A tyrosine, with a flat ring for packing and a hydroxyl for hydrogen bonding, stands out on one strand of the site studied here. The target is a LytTR family transcriptional regulator from Emticicia, possibly a single domain of it, and the binder is a 64-residue miniprotein.

Target sequence: MKTPIPNVHFPMIESGRIQIRGDRGKIKLPIKNILFLESEINYTIIYTTDGKKYLSAYTLGIYETLLTSKAEFVRTHRDTLVNMNHAETVEMHEDRRGMIKLNTGKQIQVSRRKIRMVIERNNELMRA

Starting binder sequence: DWDEIAEDFNGAVIPIDDGDEKFIRILIRLARQINAAKSGASRRAAREEFRRVLRRFRRYRRRQ

Backbone model:
Amino acid sequence: MKTPIPNVHFPMIESGRIQIRGDRGKIKLPIKNILFLESEINYTIIYTTDGKKYLSAYTLGIYETLLTSKAEFVRTHRDTLVNMNHAETVEMHEDRRGMIKLNTGKQIQVSRRKIRMVIERNNELMRA
Amino acid sequence: DWDEIAEDFNGAVIPIDDGDEKFIRILIRLARQINAAKSGASRRAAREEFRRVLRRFRRYRRRQ
């Protein structure tokens, strides 16, 4: 049985953009402009390249499902989904935890469980 | 609580600034206090404060 879904306001991807109803009209957010997403409790904050932030009542898991088939997003931590197209460097530290430095200078921690997968995805992206 | 905020946005994705984020974090803390309240009096007090902050947040949003 499917989980109840909000009516026509559910996030969708069209032409490389997330399209959803905003509180003051339709929002078209280019996926390429998304740096990373963070969640706490039942909400998600979307961080973009121009420094703007967007609040969403949809869970990070919904965004992960929506985004990973269309772009180079990687779940780096329980509460974080990163657009690897904005990753400048990926490092593994001595304790096997990792860090992604984004092109904006933002540093994102990567859990031990995820670091090898993140490095592999970054290497794949660099070869494309 | 948080569900009340989600209903205001009707599932919408909304742009927020640093001021919005401060309001949102306070509202989340108050929602947690409402859920954890041990007495009807403390629950009512926390709910009243939540609604007061929510009204200020809505007012702040309208001025942007």

Every structure here is modelled, and every verdict on binding is a prediction drawn from the model, not a measurement. Each step makes one or more replacements in the best design so far and is compared with it. At the outset, the model cannot place the binder on the target with confidence.

What happens when Arg32, in the binder's first helix, goes to Ala? The replacement is predicted to be harmless but no help, and the starting design stays. Neither version has a reliable pose, so there are no contacts to compare.

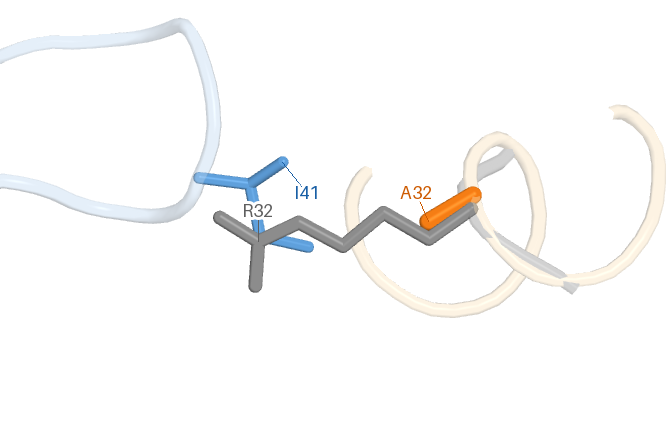
Arg32 to Ala near the target's Ile41, with the old binder laid onto the new pose; in the close-ups, old side chains are gray, new ones orange and target residues blue. These views use one predicted model apiece and draw its polar contacts as dashes; a bond that most other predictions lack is treated as absent in the text.

What about Ala12 to Ile in a binder loop, together with Arg62 to Trp in the second helix? The pair scores below the starting design and is dropped. Both add hydrophobic bulk, but the binder still has no settled position, so contacts cannot explain the decline.

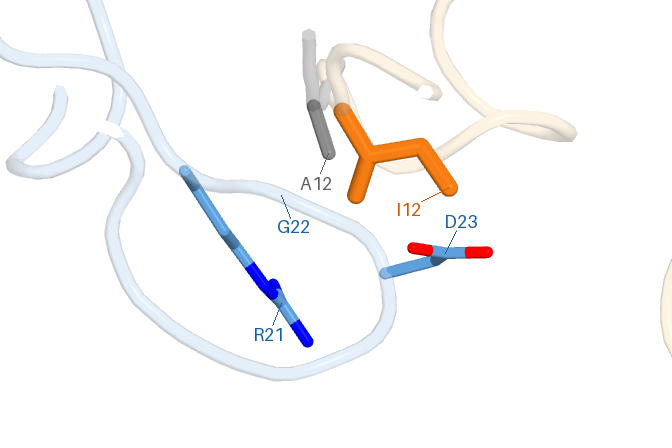
Ala12 to Ile, with the target's Arg21, Gly22 and Asp23.

How does the binder fare with two loop replacements, Ala6 to Leu and Ala12 to Asp? It is more likely to bind, by the model, and becomes the best design so far. A defined pose now appears. Leu6 rests against the target's Tyr43 and Leu55, a natural setting for a branched hydrocarbon. Asp12 makes backbone hydrogen bonds with the target's Arg21 and Ala57, and both touches and hydrogen-bonds to its Tyr58. A hydrophobic anchor and a polar one may work together here, though their shares cannot be separated.

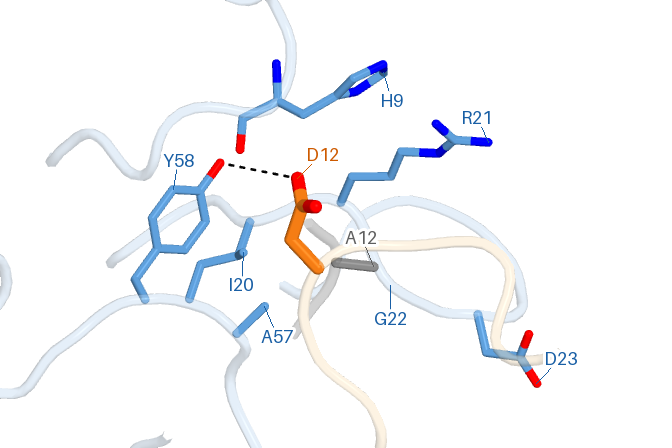
Ala12 to Asp, with target residues including Arg21, Ala57 and Tyr58.

What follows from Trp2 to Asn in the opening loop and Val13 to Ala in the binder's strand? The variant scores about level with the best design so far and is not kept. Asn2 gives up the tryptophan's contact with the target's Ile41 and Tyr43. Ala13 no longer reaches the target's Ile27 and Tyr54, but still touches Ile20 and Ser56 and keeps the backbone bond to Arg21. New contacts from the binder's Leu6, Asn10 and Ile24 may offset the losses.

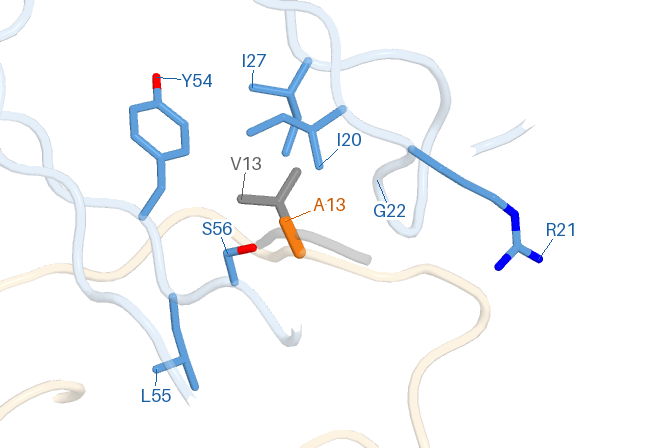
Val13 to Ala, with target residues including Ile20, Ile27, Tyr54 and Ser56.

What does the model make of Ile16 to Glu in the strand, with Glu21 to Leu in the first helix? It predicts great harm, and the pair is discarded. Ile16 had paired its backbone with the target's Lys53 and lain against Lys53, Tyr54 and Leu55. Glu21 had formed a salt bridge to that lysine and a hydrogen bond to the target's Tyr47. Now no dependable pose remains. Putting a charge into a packed position and removing one from a salt bridge could each be responsible.

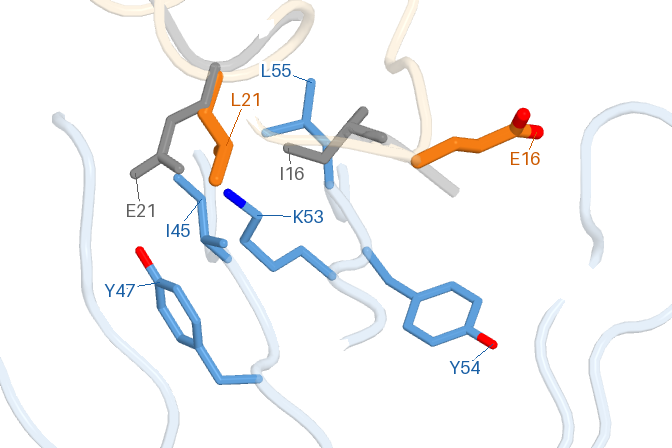
Ile16 to Glu and Glu21 to Leu, laid onto the earlier pose near the target's Tyr47, Lys53, Tyr54 and Leu55.

And Phe9 to Arg in the loop, combined with Val13 to Asn? This is a much poorer predicted binder and is set aside. Phe9 had only grazed the target's Leu55, whereas Val13 had nestled among its Ile20, Ile27, Tyr54 and Ser56. With the replacements, the model can no longer place the binder reliably. A polar amide plausibly suits that largely hydrophobic patch less well than valine or alanine, though Arg9 may contribute.

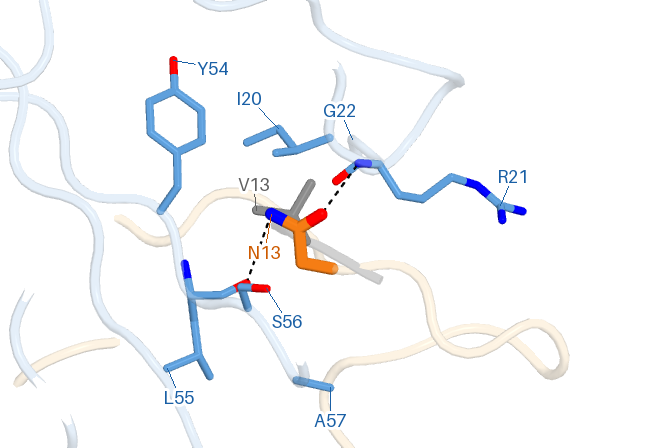
Val13 to Asn, with target residues including Ile20, Arg21, Tyr54 and Ser56.

Where does Ile16 to Val lead when joined by Arg25 to Phe in the first helix? The design scores far below the best so far and goes no further. Again the pose becomes uncertain. Valine offers less hydrocarbon to the target's Lys53 to Leu55 stretch, and phenylalanine cannot reproduce Arg25's salt bridges to the target's Glu38 and Glu40. Either loss could matter.

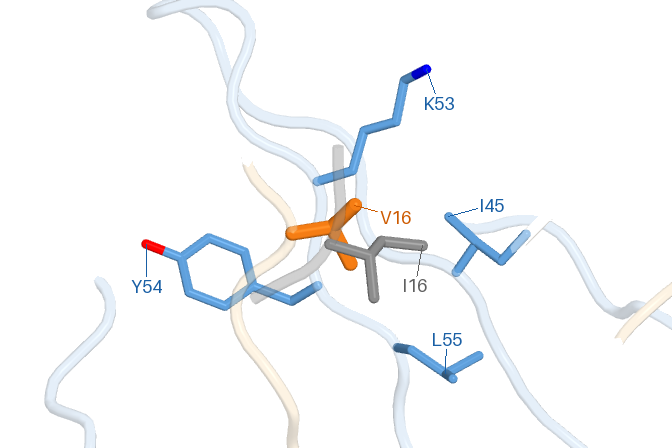
Ile16 to Val, with the target's Ile45, Lys53, Tyr54 and Leu55.

What is the effect of Gly11 to Ala alone, in the loop before the strand? It is predicted to be helpful and is carried forward. Glycine had only brushed the target's Arg21 and Gly22, while alanine sits against Gly22 and Asp23. The binder's Asn10 also gains hydrogen bonds to the target's Arg21, and Leu6 reaches its Ala57. The added methyl group probably fills a small gap and may steady the loop, since alanine allows fewer backbone shapes than glycine.

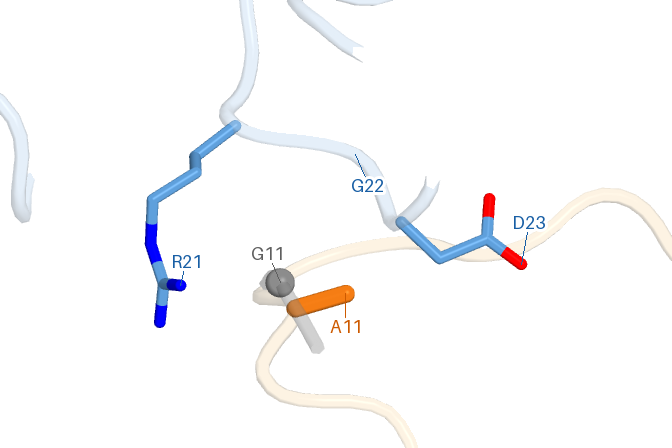
Gly11 to Ala, with the target's Arg21, Gly22 and Asp23.

Suppose Ala11 then goes to Ser, and Arg25 to His? The variant is less likely to bind, by the model, so Ala11 and Arg25 stay. Serine keeps alanine's contacts and adds hydrogen bonds to the backbone of the target's Arg21 and Asp23. However, the binder's Val13 loses its backbone bond to Arg21, and histidine, shorter than arginine and mostly uncharged, loses the salt bridges to the target's Glu38 and Glu40. New hydrogen bonds need not make up for what is surrendered elsewhere.

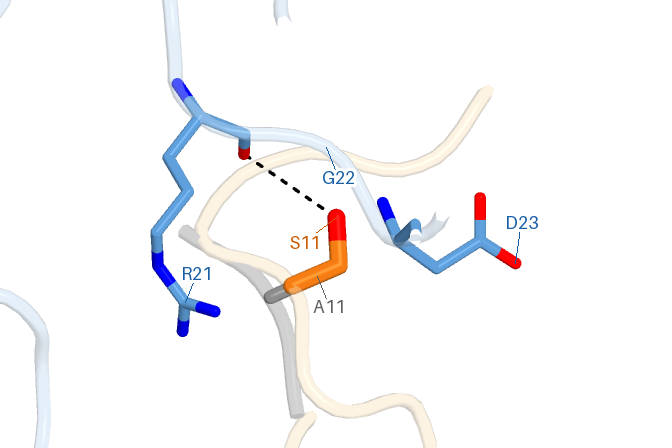
Ala11 to Ser, with the target's Arg21, Gly22 and Asp23.

What comes of Asp17 to Val and Asp18 to Glu, where the strand meets the first helix? Together they are predicted to be harmful and are dropped. Asp17 had been at the fringe of the target's Lys53, and Asp18 had formed a salt bridge with it. Neither new residue holds a lasting contact, and the binder's Ile24 and Ile28 part from the target's Leu55 and Ile41. Glutamate preserves the charge, so reach or local geometry may matter too.

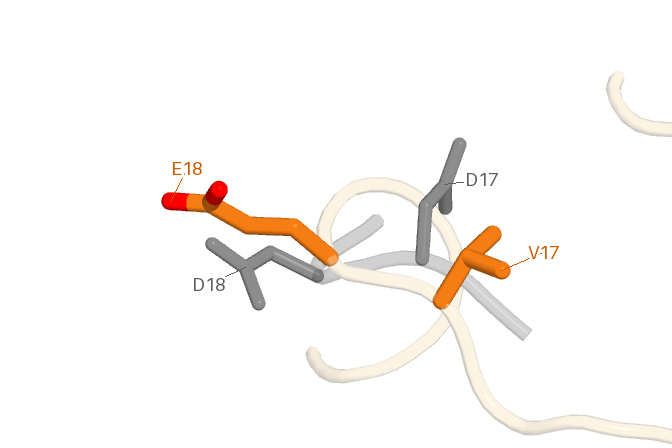
Asp17 to Val and Asp18 to Glu, with the old binder laid onto the new pose and no target residue close enough to draw.

How does Val13 to Ala do beside another strand replacement, Pro15 to Glu? This design scores above the best so far and takes its place. Ala13 again keeps the target's Ile20, Ser56 and Arg21 while letting go of Ile27 and Tyr54. Pro15 had touched only the target's Tyr54, and Glu15 lies along Lys52 as well. Elsewhere, the binder's Phe9 meets the target's Asp23, and Arg61 makes a backbone hydrogen bond with its Arg24, although this brings like charges close. Glutamate may suit a strand near a lysine better than proline does, but neither replacement is tested alone.

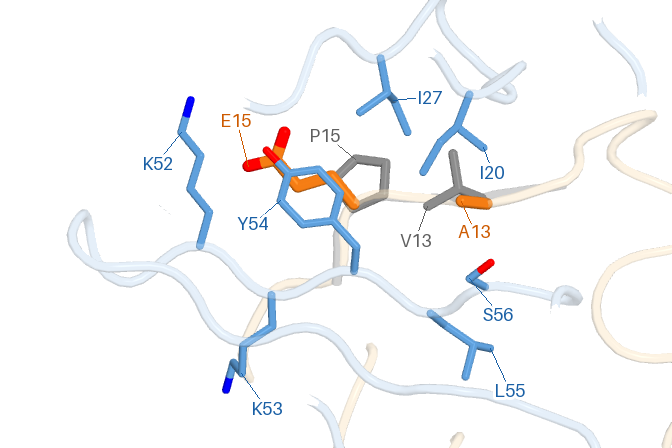
Val13 to Ala and Pro15 to Glu, with target residues including Ile20, Lys52, Tyr54 and Ser56.

What if Phe9 goes to Tyr and Arg25 to Leu? The result is a poorer predicted binder and is not kept. Tyr9 leans on the target's Asp23 just as phenylalanine did. Leu25 has no stable partner, whereas arginine had formed salt bridges with the target's Glu38 and Glu40 and a hydrogen bond with its Tyr47. An uncharged hydrocarbon can supply none of these, which makes it the likelier cause.

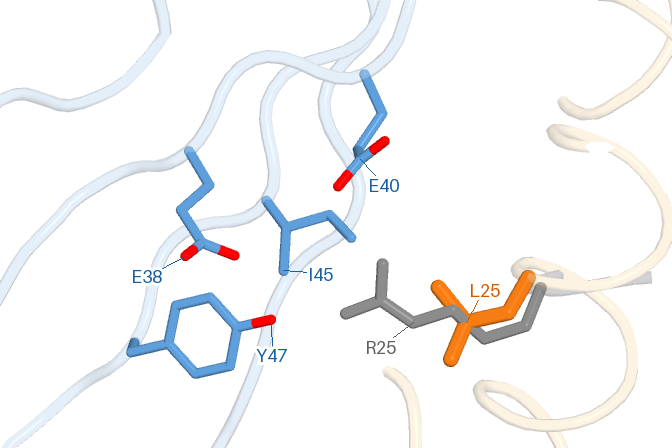
Arg25 to Leu, with the target's Glu38, Glu40, Ile45 and Tyr47.

How about Asn10 to Tyr in the loop, along with Asp18 to Trp? The pair scores below the best design so far and is left behind. Position 10 trades a hydrogen bond with the target's Arg21 for a backbone one with its Tyr43. Trp18 loses the salt bridge to the target's Lys53 and finds nothing lasting instead. The binder's Phe9 also leaves the target's Asp23, and Arg25 loses its bridge to Glu40. The large rings may be shifting the binder away from several partners at once.

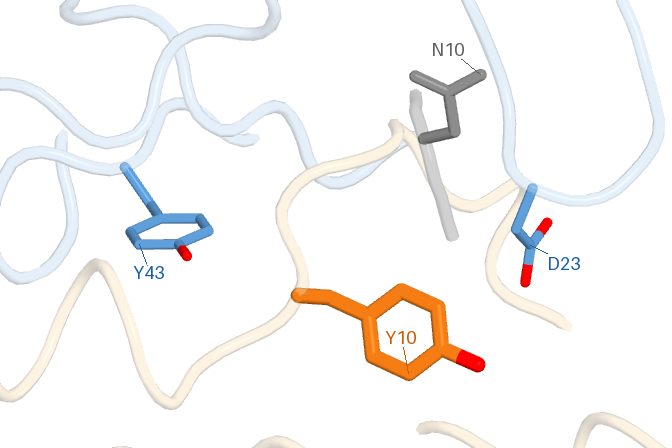
Asn10 to Tyr, with the old binder laid onto the new pose near the target's Asp23 and Tyr43.

What does Phe9 to Tyr do by itself? It is predicted to be harmless, with no real gain, so Phe9 stays. Either ring contacts the target's Asp23, and the score changes little even though the binder's Ile5 and Ile28 lose their packing against the target's Tyr43 and Ile41. This points to Arg25 to Leu as the costly half of the earlier pair.

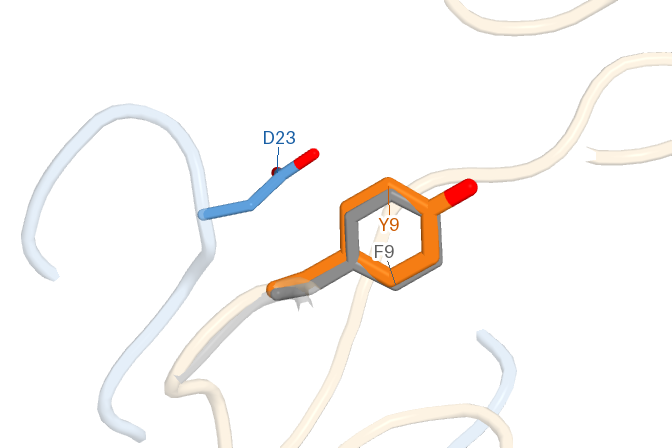
Phe9 to Tyr, with the target's Asp23.

What happens with Glu4 to Asp, in the opening loop? The design is a better predicted binder and becomes the best so far. Glu4 had hardly reached the target's Tyr43, but Asp4 forms a hydrogen bond with it. The charge is unchanged, so the shorter, less flexible side chain probably presents its carboxylate in a more suitable place.

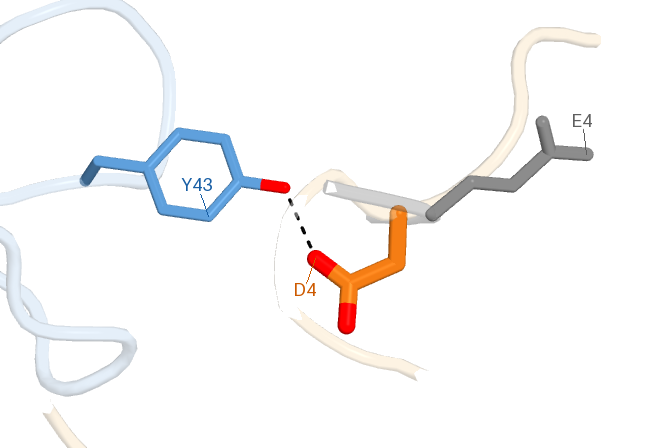
Glu4 to Asp, with the target's Tyr43.

And if Asp4 goes to Ile while Ile16 goes to Ala? The variant is far less likely to bind, by the model, and is rejected. Ile4 cannot keep the hydrogen bond to the target's Tyr43, and the neighbouring Ile5 loses hold of that tyrosine too. The binder's Trp2 moves from the target's Ile41 to its Leu55 and Ser56. Ala16 retains the backbone bond to the target's Lys53 and still touches Leu55, but no longer packs against Lys53 or Tyr54. Both the loop and the strand seem to lose their grip.

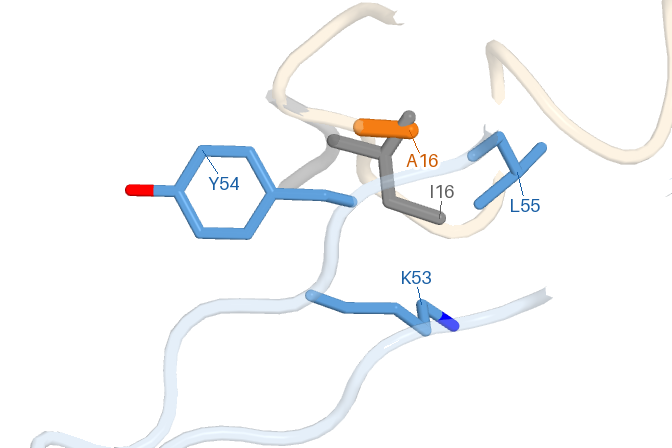
Ile16 to Ala, with the target's Lys53, Tyr54 and Leu55.

What does Phe23 to Leu change, in the first helix? It is predicted to be neutral, and Phe23 remains. Neither side chain makes sustained contact with the target. The binder's Arg25 gains a salt bridge to the target's Glu38, without a clear effect on the score.

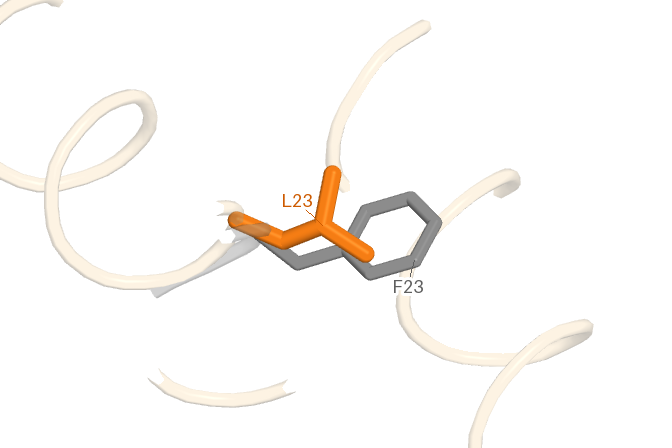
Phe23 to Leu, with no target residue close enough to draw.

The best design overall carries Glu4 to Asp, Ala6 to Leu, Gly11 to Ala, Ala12 to Asp, Val13 to Ala and Pro15 to Glu. It scores far above the start, and the model is confident of its interface.

Final binder sequence: DWDDILEDFNADAIEIDDGDEKFIRILIRLARQINAAKSGASRRAAREEFRRVLRRFRRYRRRQ

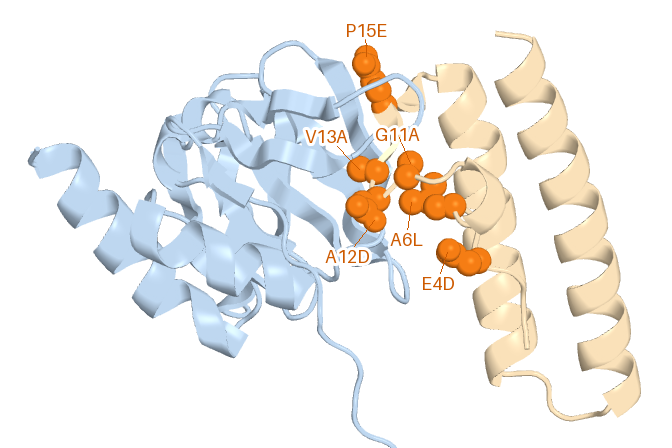
The whole final complex, with the target pale blue, the binder pale orange and the side chains that differ from the start as orange spheres.

The predictions favor a binder that lays a short strand along the target's Lys53 to Leu55, pairing backbones through binder positions 14 and 16, while positions 12 and 13 hold the backbone of the target's Arg21. Position 13 suits a small hydrophobic side chain, 15 accommodates glutamate, and 16 appears to want a full isoleucine, although every replacement there came with another change.

In the preceding loop, the model favors aspartate at 4 and leucine at 6 around the target's Tyr43, alanine at 11 against its Gly22 and Asp23, and aspartate at 12, which ends up in a salt bridge with its Arg21. In the first helix, it favors matched charges: Asp18 and Glu21 facing the target's Lys53, and Arg25 facing its Glu40, as Arg32 also does in the final pose. The modest replacements at 9 and 23 make little difference. The changes to avoid, by these predictions, are a polar residue at 13, a charged or smaller one at 16, and swapping the salt-bridging side chains at 18, 21 and 25 for hydrophobic ones.